The site on this GntR-family transcriptional regulator from Bacillota poses a problem of mixed chemistry. A helix presents a long, largely hydrophobic face interspersed with polar and charged side chains, with strands and loops nearby. A binder has to cover nonpolar surface while leaving the polar groups either paired or open to water.

Target sequence: MKSSILSGSNNGRNKNKNERSTSDMPRYEQIALEIASKIARKHYKQGEKLYGRSALAGQYNVSPETIRRAVALLQSMNVVVAQPGRGIIVGTAEAAEAFIKEFESRYIVQDMCNQIVQLVEERNRLNREIDEILNKLVAYTTRMAGRLQKIEEIQVPRGSYLVGKSLSAVDFRARTGATVLAVERNGEQIFSPDVSFIIQEADILVFVGPPESKNKVYDLVNT

Starting design, an 89-residue minibinder: DSFEEDSEFYFPSEQLFKVVVPLYKTMDNKSQKKKLKKILKILIIIQKQLIKKLDDIIDNSDNKDIIEEYKAINREFIKKIKELLKKDQ

Computed backbone of the complex, before any changes:
């Protein structure tokens, strides 16, 4: 008898039951608990005939089918006795008290399970947000590694301010933020030129630096 | 940071290290931890590249002391990341 009460809350049978967002119990269970509470408090006396399903449906503002389910639940624990043609007869306050204790225990467990489901859904949402930020961070650091490997080149034009001067004489690093790694002259690369190295027309400066350095080098070279 | 004002090579590796290492140590999600591990490996590559470029220019620089300090900081980051990744397998 008691196990059949628990099996009545099946997740797979009714889309509306599966869409509940809170720990609220089904309406028929709420009504059954309320009726049992009135019997336990002796608002209804033992042996008293309750109103029929239509009157109770009106009182609770629900369908007669909802009342039928509530009455069936109460009858399963002898809180009431429903007899064809004779109506619904109130049982003992002791039976109502037993119903309330049993039902509250099952409600508490159901509520805890619903809270766990809600917490799992929030955890999954937070994990998706973390994944999105981590993907952006991987992309950012990958681009930064690519920029550090990116070597920029610029040819020194005829008439450039740099022609006949050293990198130190023009204060190249302080003015541009860039470091010259090599100079290409006549098809040959001169690695790690001394800061006193004299720049000539048509030299290709091979340099690295922060993002803003490219424009500063361009401006200095074409002064 | 004062390093930004004087450095020809700027990369905010100290800031990333201070955030990514604790996140990696505490991350429970395997997929997320794997992404953090990838970031740590990329940071090692960046630090090695920076040290190599600094080595290429230090003898000709007017700022040798600043460059040596920056190299030491980058070497320490590499060491700490390698120890972290070795411990975790």
């Amino acid at each position: 008898m008691k196990s059949s009460i628990l099996s009545g809350s099946n997740n797979g049978r009714n889309k509306n039951k599966n869409e509940r967002s809170t720990s609220d119990m089904p309406r028929y269970e709420q009504i059954a608990l309320e009726i049992a509470s009135k019997i336990a408090r002796k608002h209804y006396k033992q042996g008293e005939k309750l109103y029929g399903r239509s009157a109770l449906a009106g009182q609770y503002n629900v369908s007669p089918e909802t009342i039928r389910r509530a009455v069936a639940l109460l009858q399963s624990m002898n809180v009431v006795v429903a007899q064809p043609g004779r109506g619904i007869i109130v049982g003992t306050a002791e039976a109502a008290e037993a119903f309330i204790k049993e039902f509250e225990s099952r409600y508490i467990v159901q509520d805890m399970c619903n809270q766990i489901v809600q917490l799992v859904e929030e955890r999954n949402r937070l994990n998706r947000e973390i994944d999105e930020i981590l993907n952006k961070l991987v992309a950012y650091t990958t681009r930064m590694a690519g920029r550090l490997q990116k070597i920029e080149e610029i040819q020194v034009p005829r008439g450039s301010y740099l022609v006949g001067k050293s990198l130190s004489a023009v204060d190249f690093r302080a003015r541009t933020g860039a470091t010259v790694l090599a100079v290409e002259r006549n098809g040959e690369q001169i690695f790690s030129p001394d800061v006193s190295f004299i720049i000539q027309e048509a030299d290709i400066l091979v340099f690295v630096g922060p993002p803003e350095s490219k424009n500063k080098v361009y401006d200095l070279v074409n002064t | 940071d004062s390093f930004e004002e004087d450095s020809e090579f700027y990369f905010p590796s100290e800031q990333l290290f201070k955030v990514v290492v604790p996140l990696y140590k505490t991350m429970d999600n395997k997929s997320q931890k794997k992404k953090l591990k990838k970031i740590l490996k990329i940071l090692i590559i960046i630090q090695k590249q920076l040290i190599k470029k600094l080595d290429d220019i230090i003898d000709n620089s007017d700022n040798k002391d600043i460059i040596e300090e920056y190299k030491a900081i980058n070497r320490e980051f590499i060491k700490k990341i390698k120890e972290l990744l070795k411990k975790d397998q």

All structures here are predicted, and every outcome is computed from them rather than measured.

The starting design relies mainly on its helix 2. Binder Q32 hydrogen-bonds to target N127 and D131, and binder K35 to target N135. Binder L36, K38, I39, I42 and I46 follow the target helix from L134 to L148, while F11 on helix 1 rests against target M144. Each mutant is made from, and compared with, the best design so far, called the template.

## Mutant 1: E8R

The model suggests that E8R leaves affinity for the target about where it was. Binder E8, on helix 1, only grazes target G209, and arginine finds no lasting partner. The pose shifts, with binder K53 gaining a salt bridge to target E153 and binder F11 leaving target M144. These changes may offset each other, and the edit is not kept.

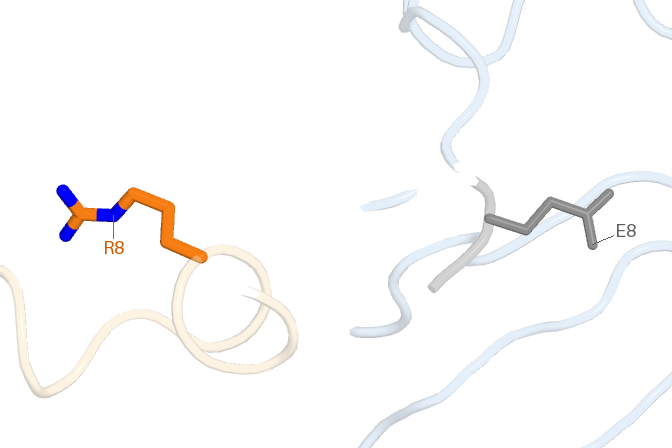
E8R, with the old binder laid onto the new pose, the old side chain gray and the new one orange; target residues, blue in close-ups, are too distant to be drawn here. The close-ups each come from a single predicted structure, whose polar contacts are dashed; the text goes by what most predictions agree on, which may be fewer bonds.

## Mutant 2: E8D

With E8D, the binder is predicted to perform much like the template. The shorter acid sits in a shifted pose, brushing target R147 and L148 instead of G209, and binder L16 now meets target L137. Position 8 seems too loosely engaged here for charge or length to matter much, and E8 stays.

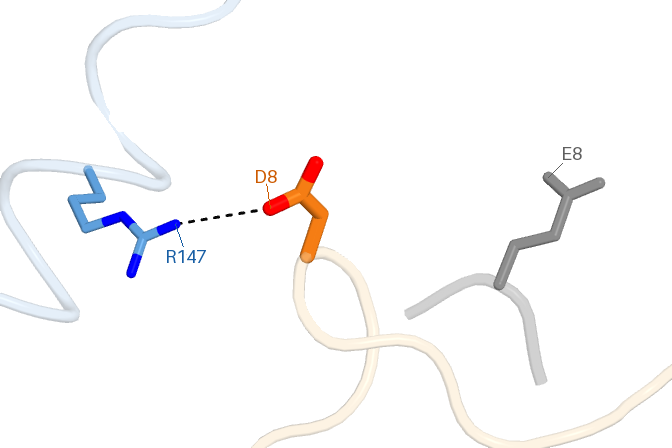
E8D beside target R147, with the old binder laid onto the new pose.

## Mutant 3: K53V

Predicted affinity is retained with K53V. On helix 2, binder K53 hydrogen-bonds to the backbone of target L148. Valine cannot make that side-chain bond and, as the pose shifts, lies against target I151. Trading a polar contact for a nonpolar one appears roughly even, and the template is unchanged.

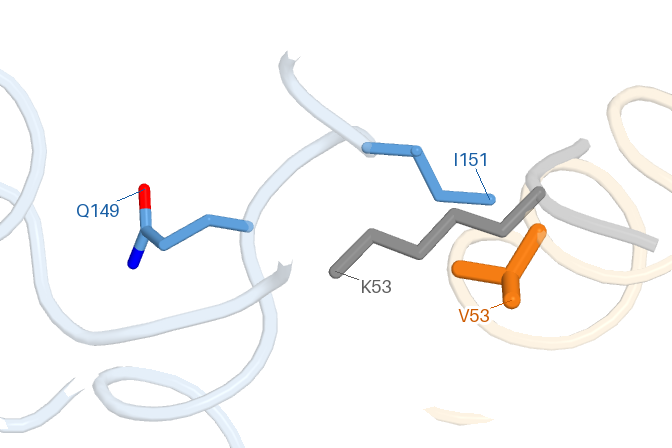
K53V with target Q149 and I151, the old binder overlaid on the new pose.

## Mutant 4: F9Y

In the prediction, F9Y amounts to a neutral change. Binder F9, on helix 1, has no consistent target contact in this template, and tyrosine only skims target L148. The added hydroxyl gains no hydrogen bond to the target, which may be why it makes little difference. F9 stays.

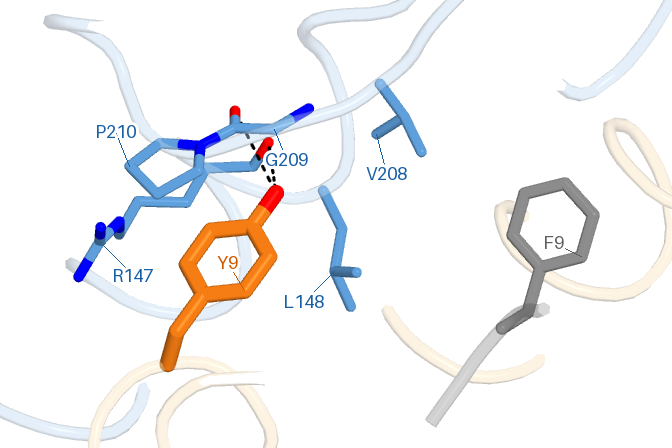
F9Y with target R147, L148, V208, G209 and P210, the old binder overlaid on the new pose.

## Mutant 5: D56T

Modelling suggests that D56T leaves affinity essentially unchanged. Binder D56, late in helix 2, makes no regular contact with the target, whereas threonine reaches target I151 in a shifted pose. As with K53V, a small side chain against I151 seems insufficient to help, and the edit is set aside.

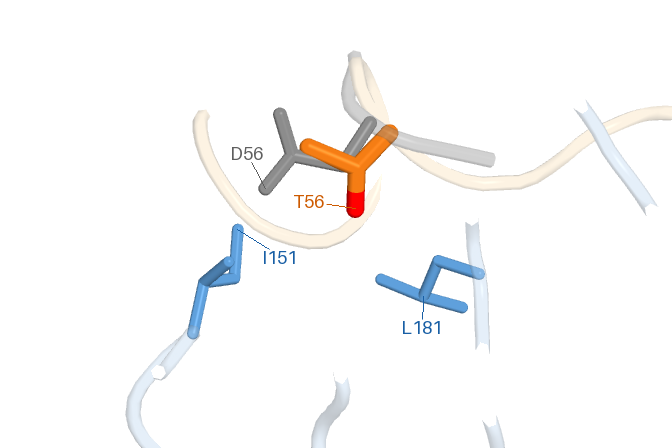
D56T with target I151 and L181, the old binder overlaid on the new pose.

## Mutant 6: K38F

With K38F, the binder is predicted to outperform the template. Binder K38, on helix 2, lies against target V138 alone. Phenylalanine keeps that contact and extends to L181, A182 and F191 on the target's strands, while its backbone hydrogen-bonds to target S192.

The pose shifts, bringing binder K35 against target F191, binder K37 against target S192 and binder I45 against target L181. The likely explanation is that an uncharged ring suits the hydrophobic surface between helix and strands, letting helix 2 engage both. K38F is carried forward.

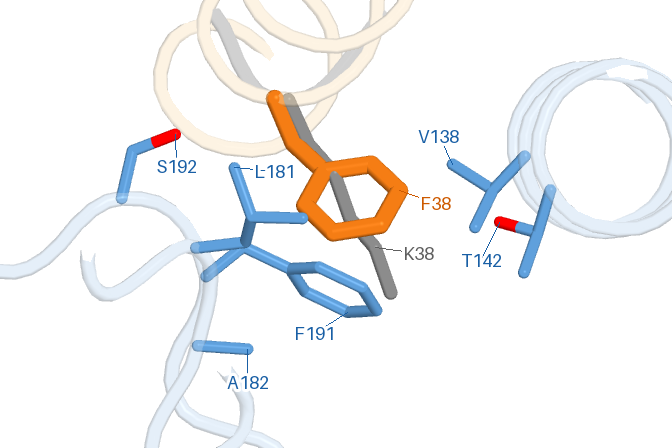
K38F with target V138, T142, L181, A182, F191 and S192, the old binder overlaid on the new pose.

## Mutant 7: F11V

Computed affinity holds at about the template's level with F11V. In this template, binder F11 on helix 1 touches target Y140 and M144, and the smaller valine loses both. That packing is apparently dispensable, though the contacts do not show why. The template keeps F11.

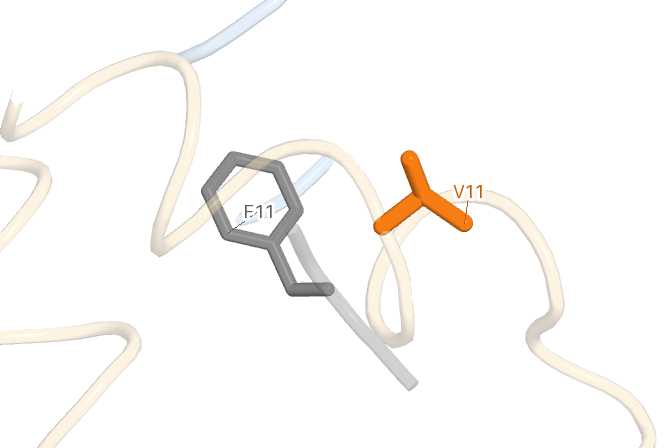
F11V, with the old binder laid onto the new pose and no target residue near enough to be drawn.

## Mutant 8: F3Y and I45M

Taken together, F3Y and I45M are a predicted setback. In the template, binder F3 on helix 1 leans on target R147, and binder I45 on helix 2 sits against target Q149, L181 and V208. The mutant cannot be placed reliably, so its contacts are unknown. Flexible methionine may fit the strand surface less well than branched isoleucine, or the new hydroxyl may be poorly accommodated. The effects cannot be separated, and neither edit is kept.

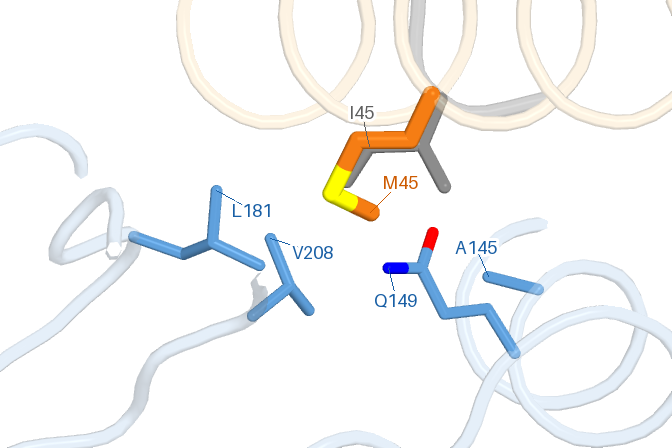
I45M with target A145, Q149, L181 and V208.

## Mutant 9: I42L

The model suggests that I42L leaves affinity higher than before. Binder I42, one turn along helix 2 from F38, contacts target T141 and A145. Leucine holds both and adds target T142, although binder I45 loses touch with target L181. The two side chains are isomers, so the gain probably comes from shape, with the branch one carbon farther out; leucine's greater preference for helices may also help. I42L joins the template.

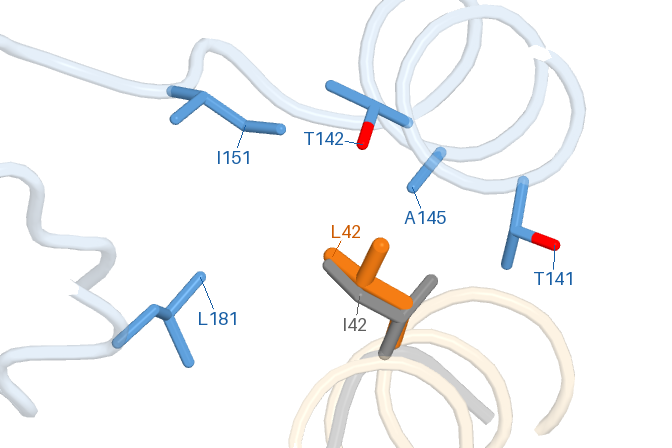
I42L with target T141, T142, A145, I151 and L181.

## Mutant 10: Q32E and F38N

With Q32E and F38N, the binder is predicted to fall far below the template. Binder Q32 hydrogen-bonds to target D131 and the backbone of N127, and lies against I130 and L134. Glutamate would remove the amide donor and set a negative charge beside that aspartate. Asparagine at binder position 38 would put a small polar group where the ring covers target V138, L181, A182 and F191. No dependable pose emerges, and either helix 2 edit, or both, could be responsible. Both are dropped.

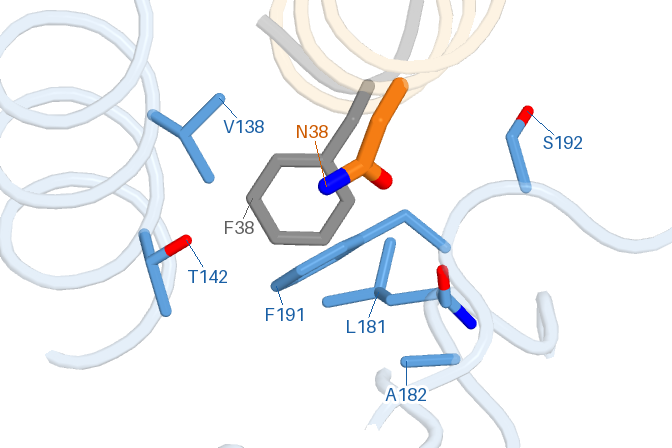
F38N with target V138, T142, L181, A182, F191 and S192.

## Mutant 11: I46M and Q49A

Expected affinity is retained with I46M and Q49A, both on helix 2. Methionine preserves the contacts of binder I46 with target A145 and L148 and adds M144. Alanine still touches target L148 but gives up the hydrogen bond from binder Q49 to target Q149. A gain and a loss may cancel, or both may be minor. The template stays as it is.

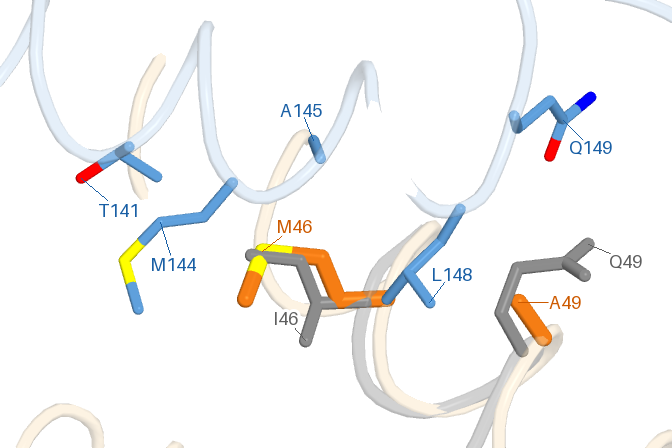
I46M and Q49A with target T141, M144, A145, L148 and Q149.

## Mutant 12: K37N

K37N comes out of the modelling as a neutral change. Binder K37, on helix 2, rests on S192 in a target loop, and asparagine adds a hydrogen bond to the same contact. Such a bond may do little more than replace one with water. The edit is not carried forward.

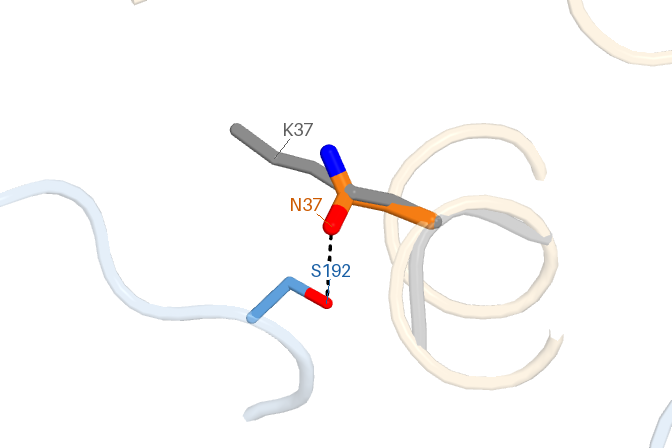
K37N with target S192.

## Mutant 13: Q32N and I46R

The model suggests that Q32N and I46R leave affinity far lower than before. Asparagine keeps the amide of binder Q32 but is one carbon shorter, and may not reach target N127 and D131. Farther along helix 2, arginine brings bulk and charge to where binder I46 meets the nonpolar target residues A145 and L148. The mutant's pose is too uncertain to check either explanation, and neither edit is tested alone. Both are discarded.

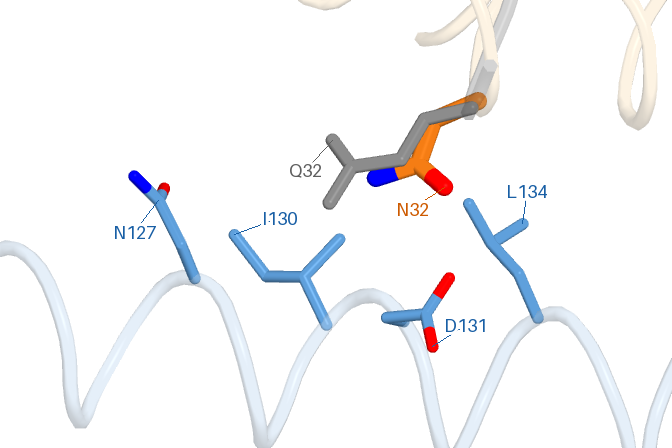
Q32N with target N127, I130, D131 and L134.

## Mutant 14: F9M and I67A

Carrying F9M and I67A, the binder is expected to outperform the template. On helix 1, binder F9 by now touches target L148, and methionine lies against target M144 and R147 instead. Binder L16 also gains target Y140 and M144, and binder I39 gains target T141. Position 67, on helix 3, has no stable target contact before or after, so any effect is presumably indirect, perhaps through the packing of the binder's helices. Neither edit can be credited alone, and both enter the template.

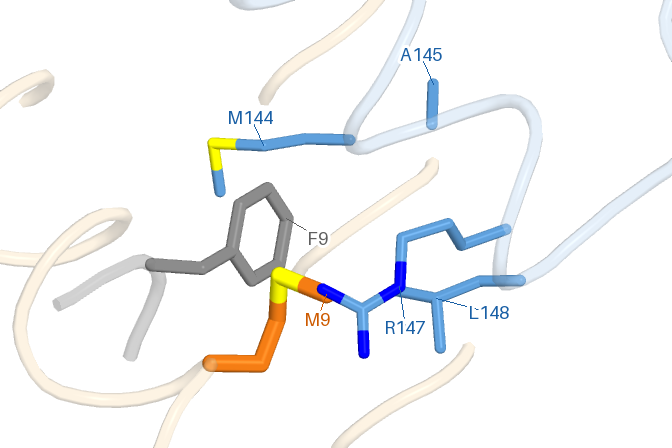
F9M with target M144, A145, R147 and L148.

## Mutant 15: M9F and P12I

Predicted affinity improves over the template with M9F and P12I, both on helix 1. The restored binder F9 keeps target M144 and R147 and adds L148. Binder P12 touches only target M144, while isoleucine also covers Y140. Binder L16 loses those same two residues, and binder L50 loses target L148. Replacing proline may steady the helix as well as enlarge its nonpolar face, but the two edits are not tested separately. Both are kept.

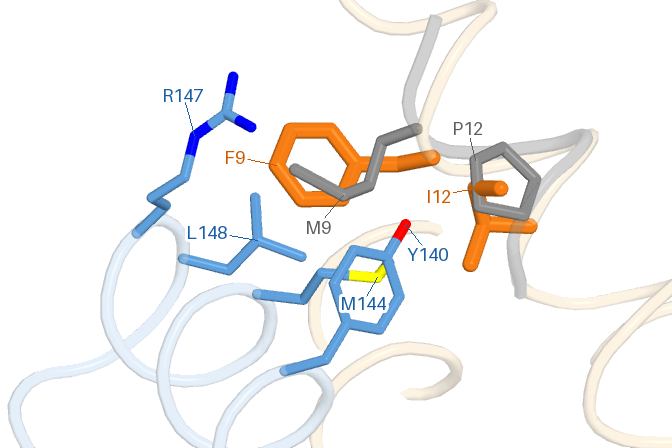
M9F and P12I with target Y140, M144, R147 and L148.

## The resulting design

Mutant 15 is the best overall and is predicted to bind far better than the start, from which it differs by P12I, K38F, I42L and I67A.

Final sequence: DSFEEDSEFYFISEQLFKVVVPLYKTMDNKSQKKKLKFILKLLIIIQKQLIKKLDDIIDNSDNKDIAEEYKAINREFIKKIKELLKKDQ

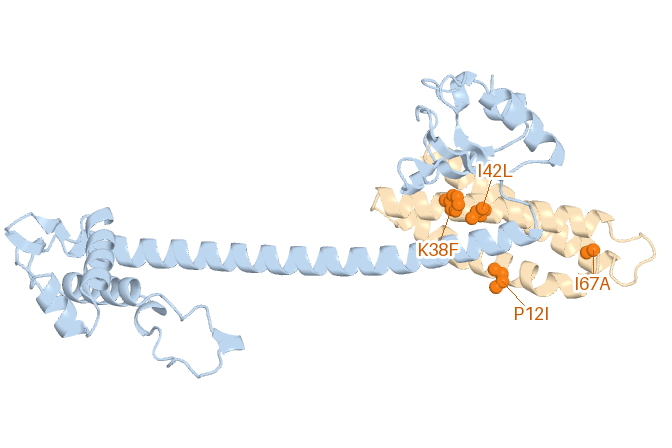
The whole final complex, with the target pale blue, the binder pale orange and side chains that differ from the start as orange spheres.

## What this target wants

The predictions favor a hydrophobic face on helix 2 that spans the target's helix and strands. The clearest evidence is for phenylalanine at binder position 38, between target V138, L181, A182 and F191, and leucine at 42, against target T141, T142 and A145. Binder L36, I39, I45 and I46 complete that face. On helix 1, nonpolar F9 and I12 cover target Y140, M144, R147 and L148, though their support, like that for binder A67, comes from paired edits.

Polar contacts border this core in the confidently predicted final interface. Binder Q32 hydrogen-bonds to target D131, and binder E8, K34 and K35 form salt bridges with target R147, D194 and D131, respectively. The substitutions tried at binder positions 8, 11, 37, 53 and 56 make little predicted difference.

The predictions disfavor F3Y with I45M, and strongly disfavor altering Q32 while placing a polar or charged residue at 38 or 46. On that evidence, the safer choice is to keep glutamine at 32, an aromatic ring at 38, leucine at 42, isoleucine at 45 and a nonpolar side chain at 46.